Q: The target is a DUF1801 domain-containing protein from Acidobacteriota, possibly just one domain of it: MRPTDWTLRPLDDELGEALRAELLAWPGVKSRPMMGCLAFFRKKNFLGAYVNRNLPKEKPEWLNRPDEPTFVWVRLRPDDAARAMHVPWLRKCRLAFAGWVEIPLDSRKMLEEAVRWFGRAYERAAPPARKRAPKRSRKRLCKRPRKRARKKF

The starting design is a 64-residue helical minibinder: SKEAAKEFLKENIDLEKAAGMSSEEVSKKAEKAIEKHGLSEASAFDVIYILHELLYKIRKRRQQ

Predicted complex (target, then binder):
Amino acid sequence: MRPTDWTLRPLDDELGEALRAELLAWPGVKSRPMMGCLAFFRKKNFLGAYVNRNLPKEKPEWLNRPDEPTFVWVRLRPDDAARAMHVPWLRKCRLAFAGWVEIPLDSRKMLEEAVRWFGRAYERAAPPARKRAPKRSRKRLCKRPRKRARKKF
Amino acid sequence: SKEAAKEFLKENIDLEKAAGMSSEEVSKKAEKAIEKHGLSEASAFDVIYILHELLYKIRKRRQQ
């Protein structure tokens, strides 16, 4: 899997590049080319994928339909996925994987909506909470200080 | 990887039988196998994707 194959080849979908740039700025997010898609992960948890119609020609014809816009898949919690199905321009993922939705990426407005849904996927994919038990203490903490104090503090 | 996904599918899904099922039925069957074996989410993506690709090829050959 070679990320450079995707970053070196021009995409003729500026919205896809903008989506990629936005998501890669989020903490812990990375991407990988996978099966003719660009997949996004938060650590080991799948967020979704960008399905660009100009990806390599080995992408299978059942996935690459020339009359469809570029789209994304986003993996959502069940309650978010159910809510998404009430939005007329969102659809169930054609791979029928549970909780995934398809979002067309055909306008700046749809890019902004896709980013919002990816935010929900990002929250779903939060790593499991670990007890970082502060030994011995609770942190005293807290009053305001936060800020300035730490440095010279 | 493609090869690991193909091997997983051969061991867990009867692809010839699955080619006659709907995509939803097939994906649910694959999801159960993925969960049973504790596959990572990246491996699960590979499995589901390769499953649909293999079924498409089988269905297309059956129509020739």

How does it sit?

A: Every structure and outcome here is computed, with no assay behind it. The binder's helix 4 supplies most of the interface. Its F45 rests against target M34, F46, W73 and W100, while its E41 forms salt bridges with target R75 and R124. Binder Y49 and H52 hydrogen-bond to the backbone of target M35 and L95, respectively. From helix 3, binder S27 and E31 hold the target loop spanning L95 to A98.

Q: Is the F45E/K60M variant predicted to bind the target worse?

A: Yes, far worse, and it has no reliable pose. F45E puts a carboxylate where a phenyl ring lay among the target's methionine and aromatic side chains, and burying that charge is probably costly. Binder K60, also on helix 4, only grazes target E61 beforehand, making its mutation the less likely cause.

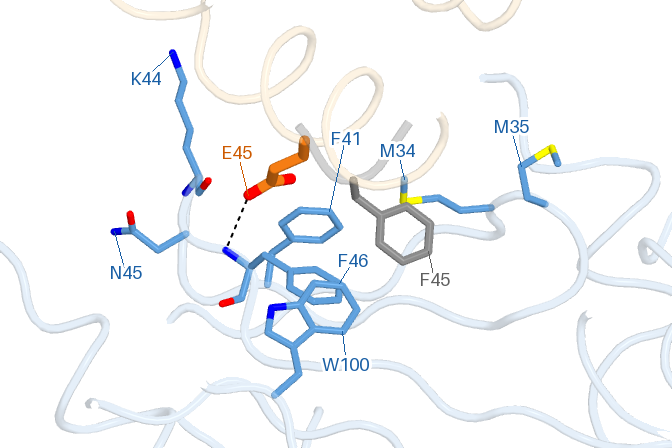
F45E near target M34, F46 and W100, with the old side chain gray, the new one orange and target residues blue. Throughout, dashed lines are the polar contacts of just the one model drawn; only those that persist from model to model count as bonds in the text.

Q: Suppose someone swaps in S23W/I48T. Would that be an upgrade for binding?

A: No, a predicted downgrade. Binder I48 on helix 4 touches target L95 and F97, whereas the smaller, polar threonine reaches only L95. Binder H52 also loses its backbone hydrogen bond. Position 23 on helix 3 merely brushes target A96 either way, so thinner hydrophobic packing at 48 is a plausible explanation.

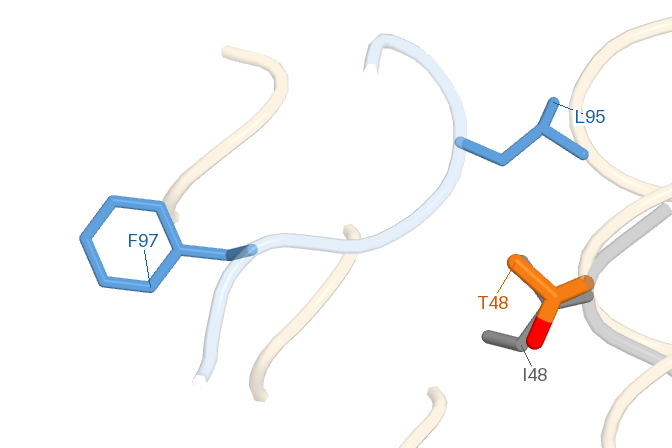
I48T beside target L95 and F97.

Q: I need a binder at least as good as the starting design. Does S27T/E41R clear that bar?

A: No, it is predicted to fall short. T27 keeps the hydrogen bond to target L95 and adds contact with F97. Reversing the charge at binder 41, however, removes the salt bridges and a hydrogen bond to the backbone of target F46. The new arginine sits near target R75, where repulsion is likely.

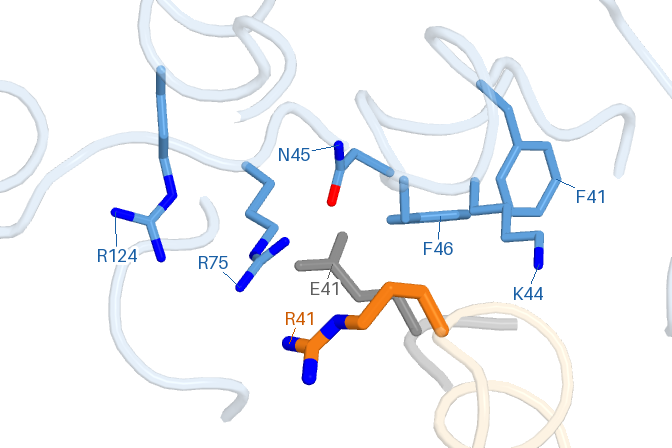
E41R with target F46, R75 and R124.

Q: What is your best estimate: does S23W/Y49W strengthen, weaken or preserve binding?

A: Weakens, by this prediction. W23 only skims the target loop. W49 keeps tyrosine's hydrogen bond to target M35 and trades P60 for C37, W62 and W73. Meanwhile, binder F45 loses target W73 and binder D46 loses target M35, so the larger ring may be crowding its neighbors.

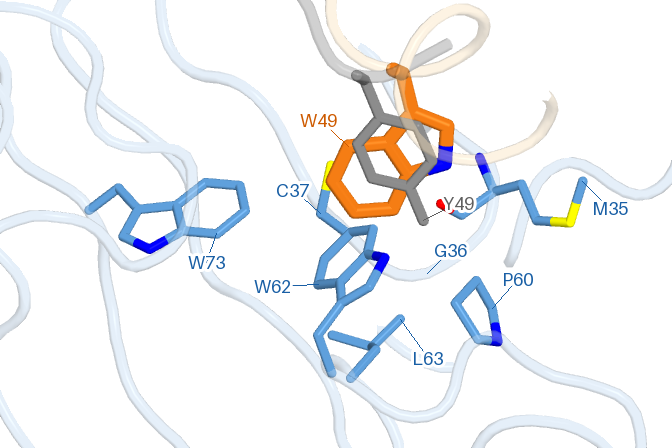
Y49W among target M35, C37, W62 and W73.

Q: Is Y49H/H52I expected to bind worse?

A: Yes, much worse, with no dependable placement on the target. Histidine at 49 is shorter and more polar than the tyrosine that spans target M35, P60 and L63. Isoleucine at 52 has no side-chain group to hydrogen-bond with target L95. Either change could be responsible.

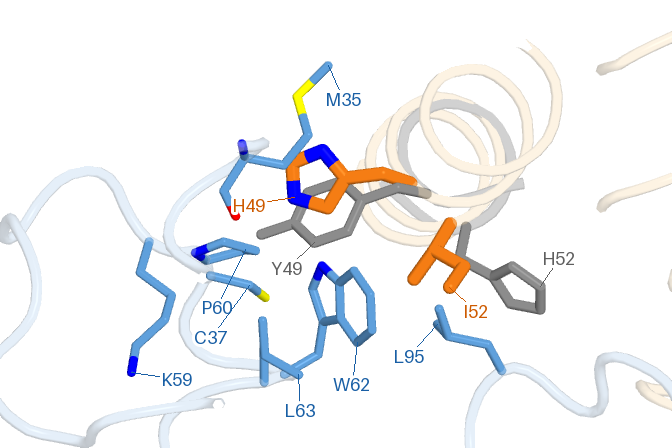
Y49H/H52I overlaid on the earlier design's pose, near target M35, W62 and L95.

Q: Would swapping in S27H/E53V be an upgrade?

A: No, a large predicted downgrade, and the pose becomes uncertain. Binder S27 lies against target A96 and bonds to the L95 backbone, a close approach that may not suit a histidine ring. E53 on helix 4 has only marginal contact with target W62, though valine is also less comfortable in a helix.

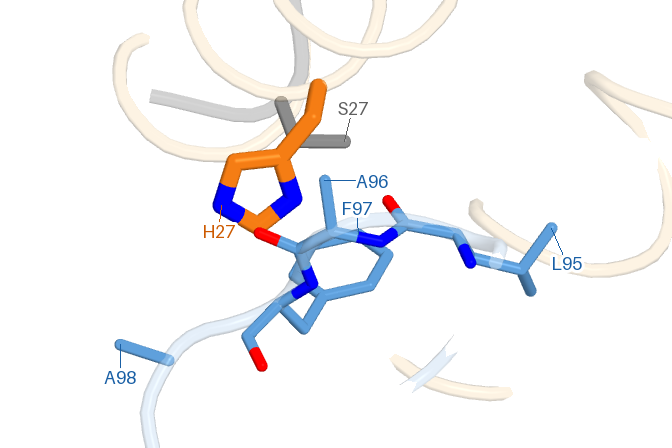
S27H beside target L95, A96 and F97.

Q: Does D46E/Y49V at least match the starting design?

A: Yes, and it is predicted to surpass it, becoming the best design so far. The longer E46 reaches target M34 as well as M35. V49 still touches M35 but gives up tyrosine's hydrogen bond and its contacts with P60 and L63. Elsewhere, binder S27, F45 and I48 gain target F97, A49 and W100, respectively. A compact residue at 49 may let the helix settle better, though the two mutations cannot be credited separately. Both are carried forward.

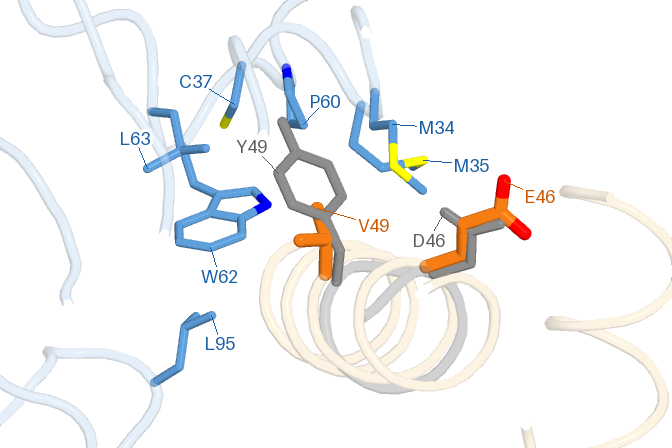
D46E/Y49V with target M34, M35, P60 and L63.

Q: By your estimate, does F45R/E46N strengthen, weaken or preserve binding?

A: Weakens it greatly, by this prediction, leaving no trustworthy pose. Binder F45 now nestles among target M34, M35, C37, F46, A49, W73 and W100. Arginine probably suits that nonpolar pocket as poorly as glutamate does. The shortening of binder E46, which lies on the two methionines, could also contribute.

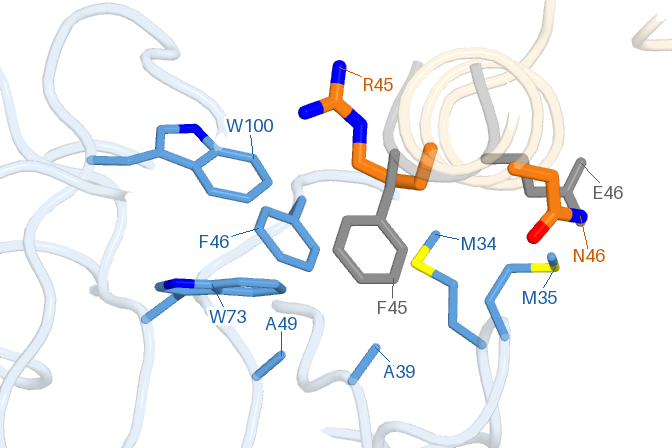
F45R/E46N near target M34, M35, W73 and W100.

Q: Is S27W/F45Y going to bind worse in the model?

A: Yes, far worse. W27 still touches target A96 and F97 but lacks serine's hydrogen bond, and binder E31 loses its bond to the backbone of target A98. Y45 keeps most of the pocket contacts and even bonds to the backbone of target M34. Bulk at 27 may disturb the hold on the loop, or the pocket may resist a hydroxyl.

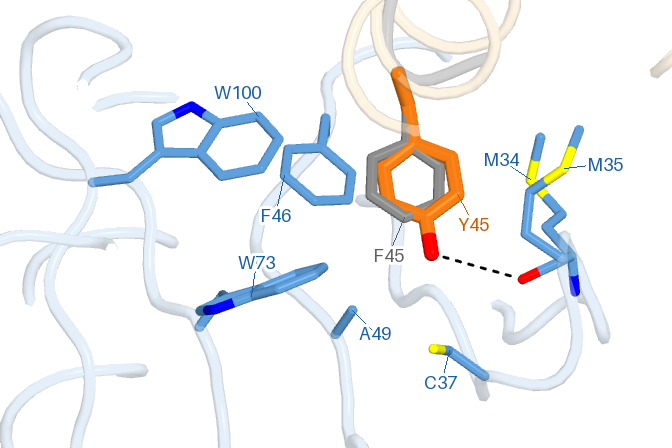
F45Y among target M34, F46, W73 and W100.

Q: Suppose I48M/E53Q goes in. Is that an upgrade?

A: Yes, a predicted upgrade, and both mutations join the best design so far. M48 keeps target F97 but leaves L95 and W100, while Q53 keeps target W62 but leaves P60. These reduced contacts don't explain the gain. Flexible methionine might fit F97 more comfortably, or removing a negative charge near the target's E61 might help.

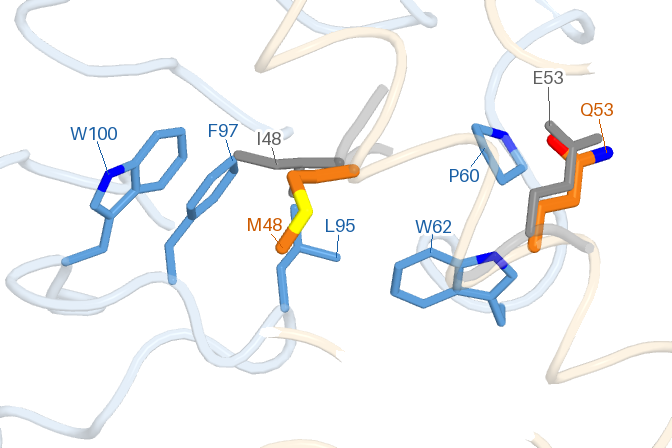
I48M/E53Q with target P60, W62, L95 and F97.

Q: Does E24L/F45L clear the bar set by the best design so far?

A: No, it is predicted to fall far short. Position 24 on helix 3 hardly meets target A96 with either residue. L45 retains target M34, F46 and W100 but loses M35, C37 and W73. Leucine is hydrophobic, yet it seems too small to fill the space the flat ring occupies.

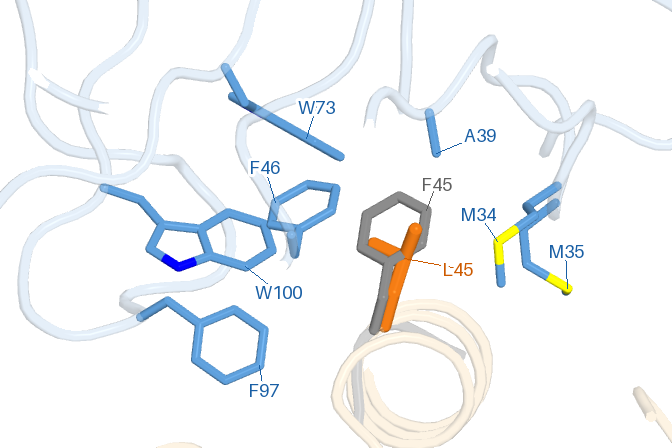
F45L near target M34, M35, W73 and W100.

Q: What is your estimate for K2L/E46F: stronger, weaker or preserved binding?

A: Weaker, by this prediction. On helix 1, L2 loses lysine's contact with target M35. F46 on the binder touches the same methionines as glutamate, but its neighbor F45 loses target M35, so the added ring may interfere with packing. New polar contacts from binder Q53 and K60 to target E61 evidently don't compensate.

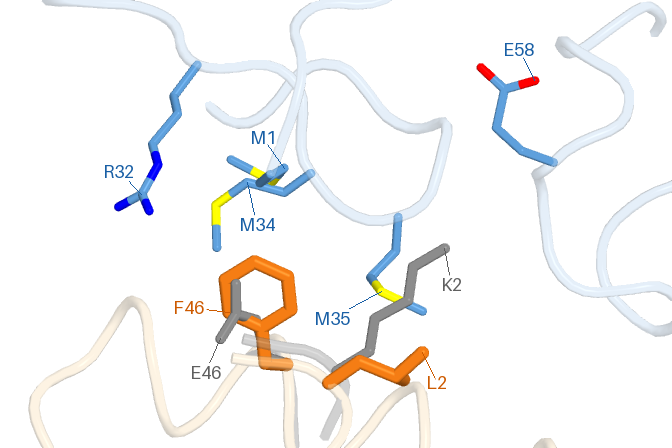
K2L/E46F with target M34, M35 and E58.

Q: Is V26A/E46N predicted to bind worse?

A: No, about equally, so the best design so far stands. Position 26 on helix 3 makes no lasting target contact either way. N46 keeps target M35 and loses M34, while binder F45 and V49 pick up target L95. Position 46 apparently needs no charge, which points to arginine as the main problem in F45R/E46N.

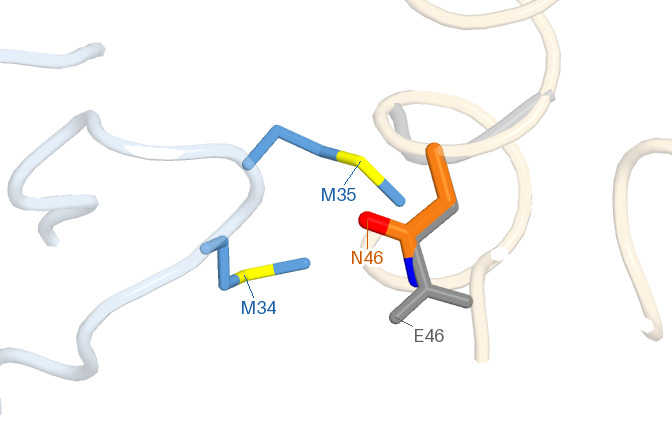
E46N beside target M34 and M35.

Q: Would E24I/H52W be an upgrade for binding?

A: No, the prediction is a downgrade. I24 stays at the fringe of target A96. W52 lies against target W62 and L95 as histidine does, but the backbone hydrogen bond disappears, and binder Q53 loses target W62. Tryptophan has a ring NH too, though presumably in the wrong place.

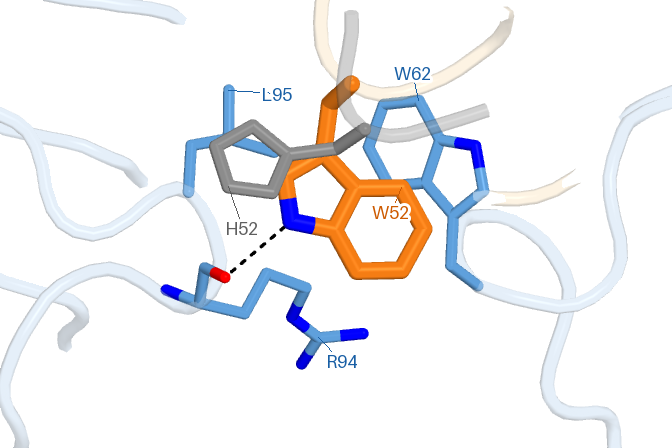
H52W with target W62, R94 and L95.

Q: I still need to equal the best design so far. Does I34M/I50E manage that?

A: Yes, it roughly matches it in the prediction, without replacing it. On helix 3, binder M34 reaches target F97, which isoleucine does not steadily do. On helix 4, E50 keeps only a faint touch of the target M35 that isoleucine leans on. The effects may cancel, or both may be small.

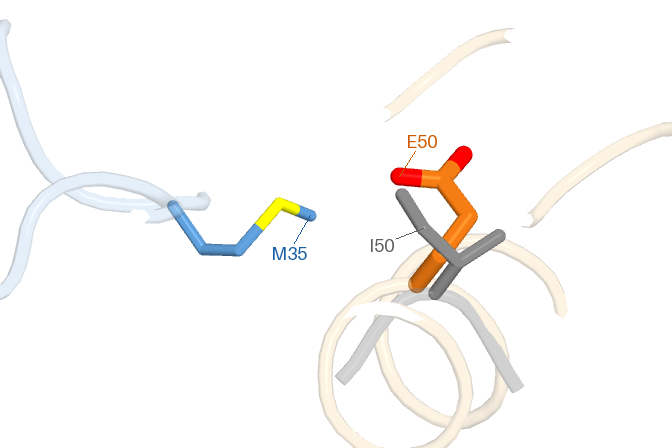
I50E next to target M35.

Q: Would you estimate that K2S/A44S strengthens, weakens or preserves binding?

A: Preserves it, by this prediction, and neither mutation is kept. Position 44 on helix 4 just grazes target F97, before and after. S2 loses target M35 at little apparent cost, suggesting that the phenylalanine is the likelier liability in K2L/E46F.

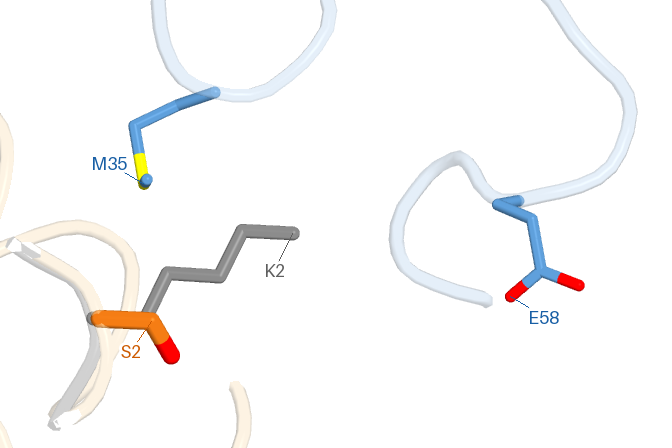
K2S near target M35 and E58.

Q: Is A42M/H52M expected to bind worse?

A: Yes, far worse. M42 on helix 4 adds target R32 and M34 to alanine's contact with F41, but may crowd that spot. M52 keeps target W62 and L95 while losing the hydrogen bond. That loss recurs from H52W and probably accounts for part of the drop.

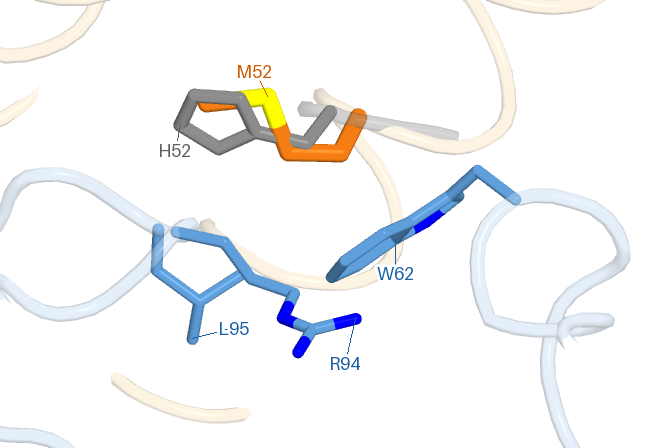
H52M beside target W62, R94 and L95.

Q: Which design comes out best overall?

A: The one carrying D46E/I48M/Y49V/E53Q, predicted to bind far better than the start, with a confidently modelled interface: SKEAAKEFLKENIDLEKAAGMSSEEVSKKAEKAIEKHGLSEASAFEVMVILHQLLYKIRKRRQQ

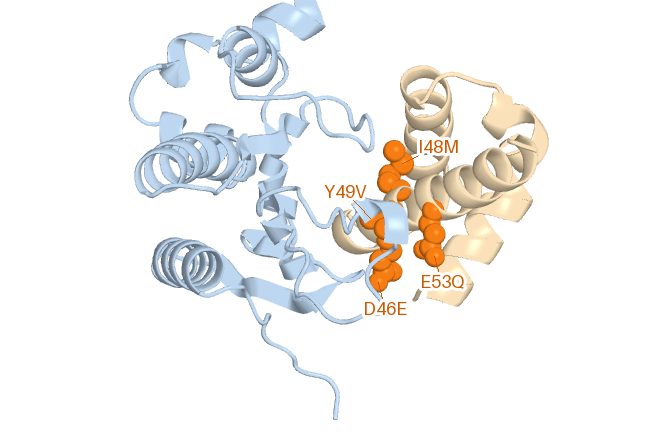
The whole final complex, with the target pale blue, the binder pale orange and side chains that differ from the start as orange spheres.

Q: What does this target want from a binder?

A: The predictions favor phenylalanine at binder 45, filling the pocket around target M34, F46, W73 and W100. They favor polar anchors around it: glutamate at 41 facing target R75 and R124, histidine at 52 and a small serine at 27 bonding to the target's L95 backbone, and E31 holding target A98.

Between those anchors, they favor a modest polar side chain at binder 46, methionine at 48 against target F97, compact valine at 49 against target M35, and neutral glutamine at 53 beside target W62. Binder positions 2, 26, 34, 44 and 50 look more forgiving. All of this is inferred from paired mutations.

The predictions argue against replacing F45 or H52, putting positive charge at 41 or threonine at 48, and adding bulk at 27, 42, 46 or 49. On this surface, touching more target residues does not reliably improve predicted binding.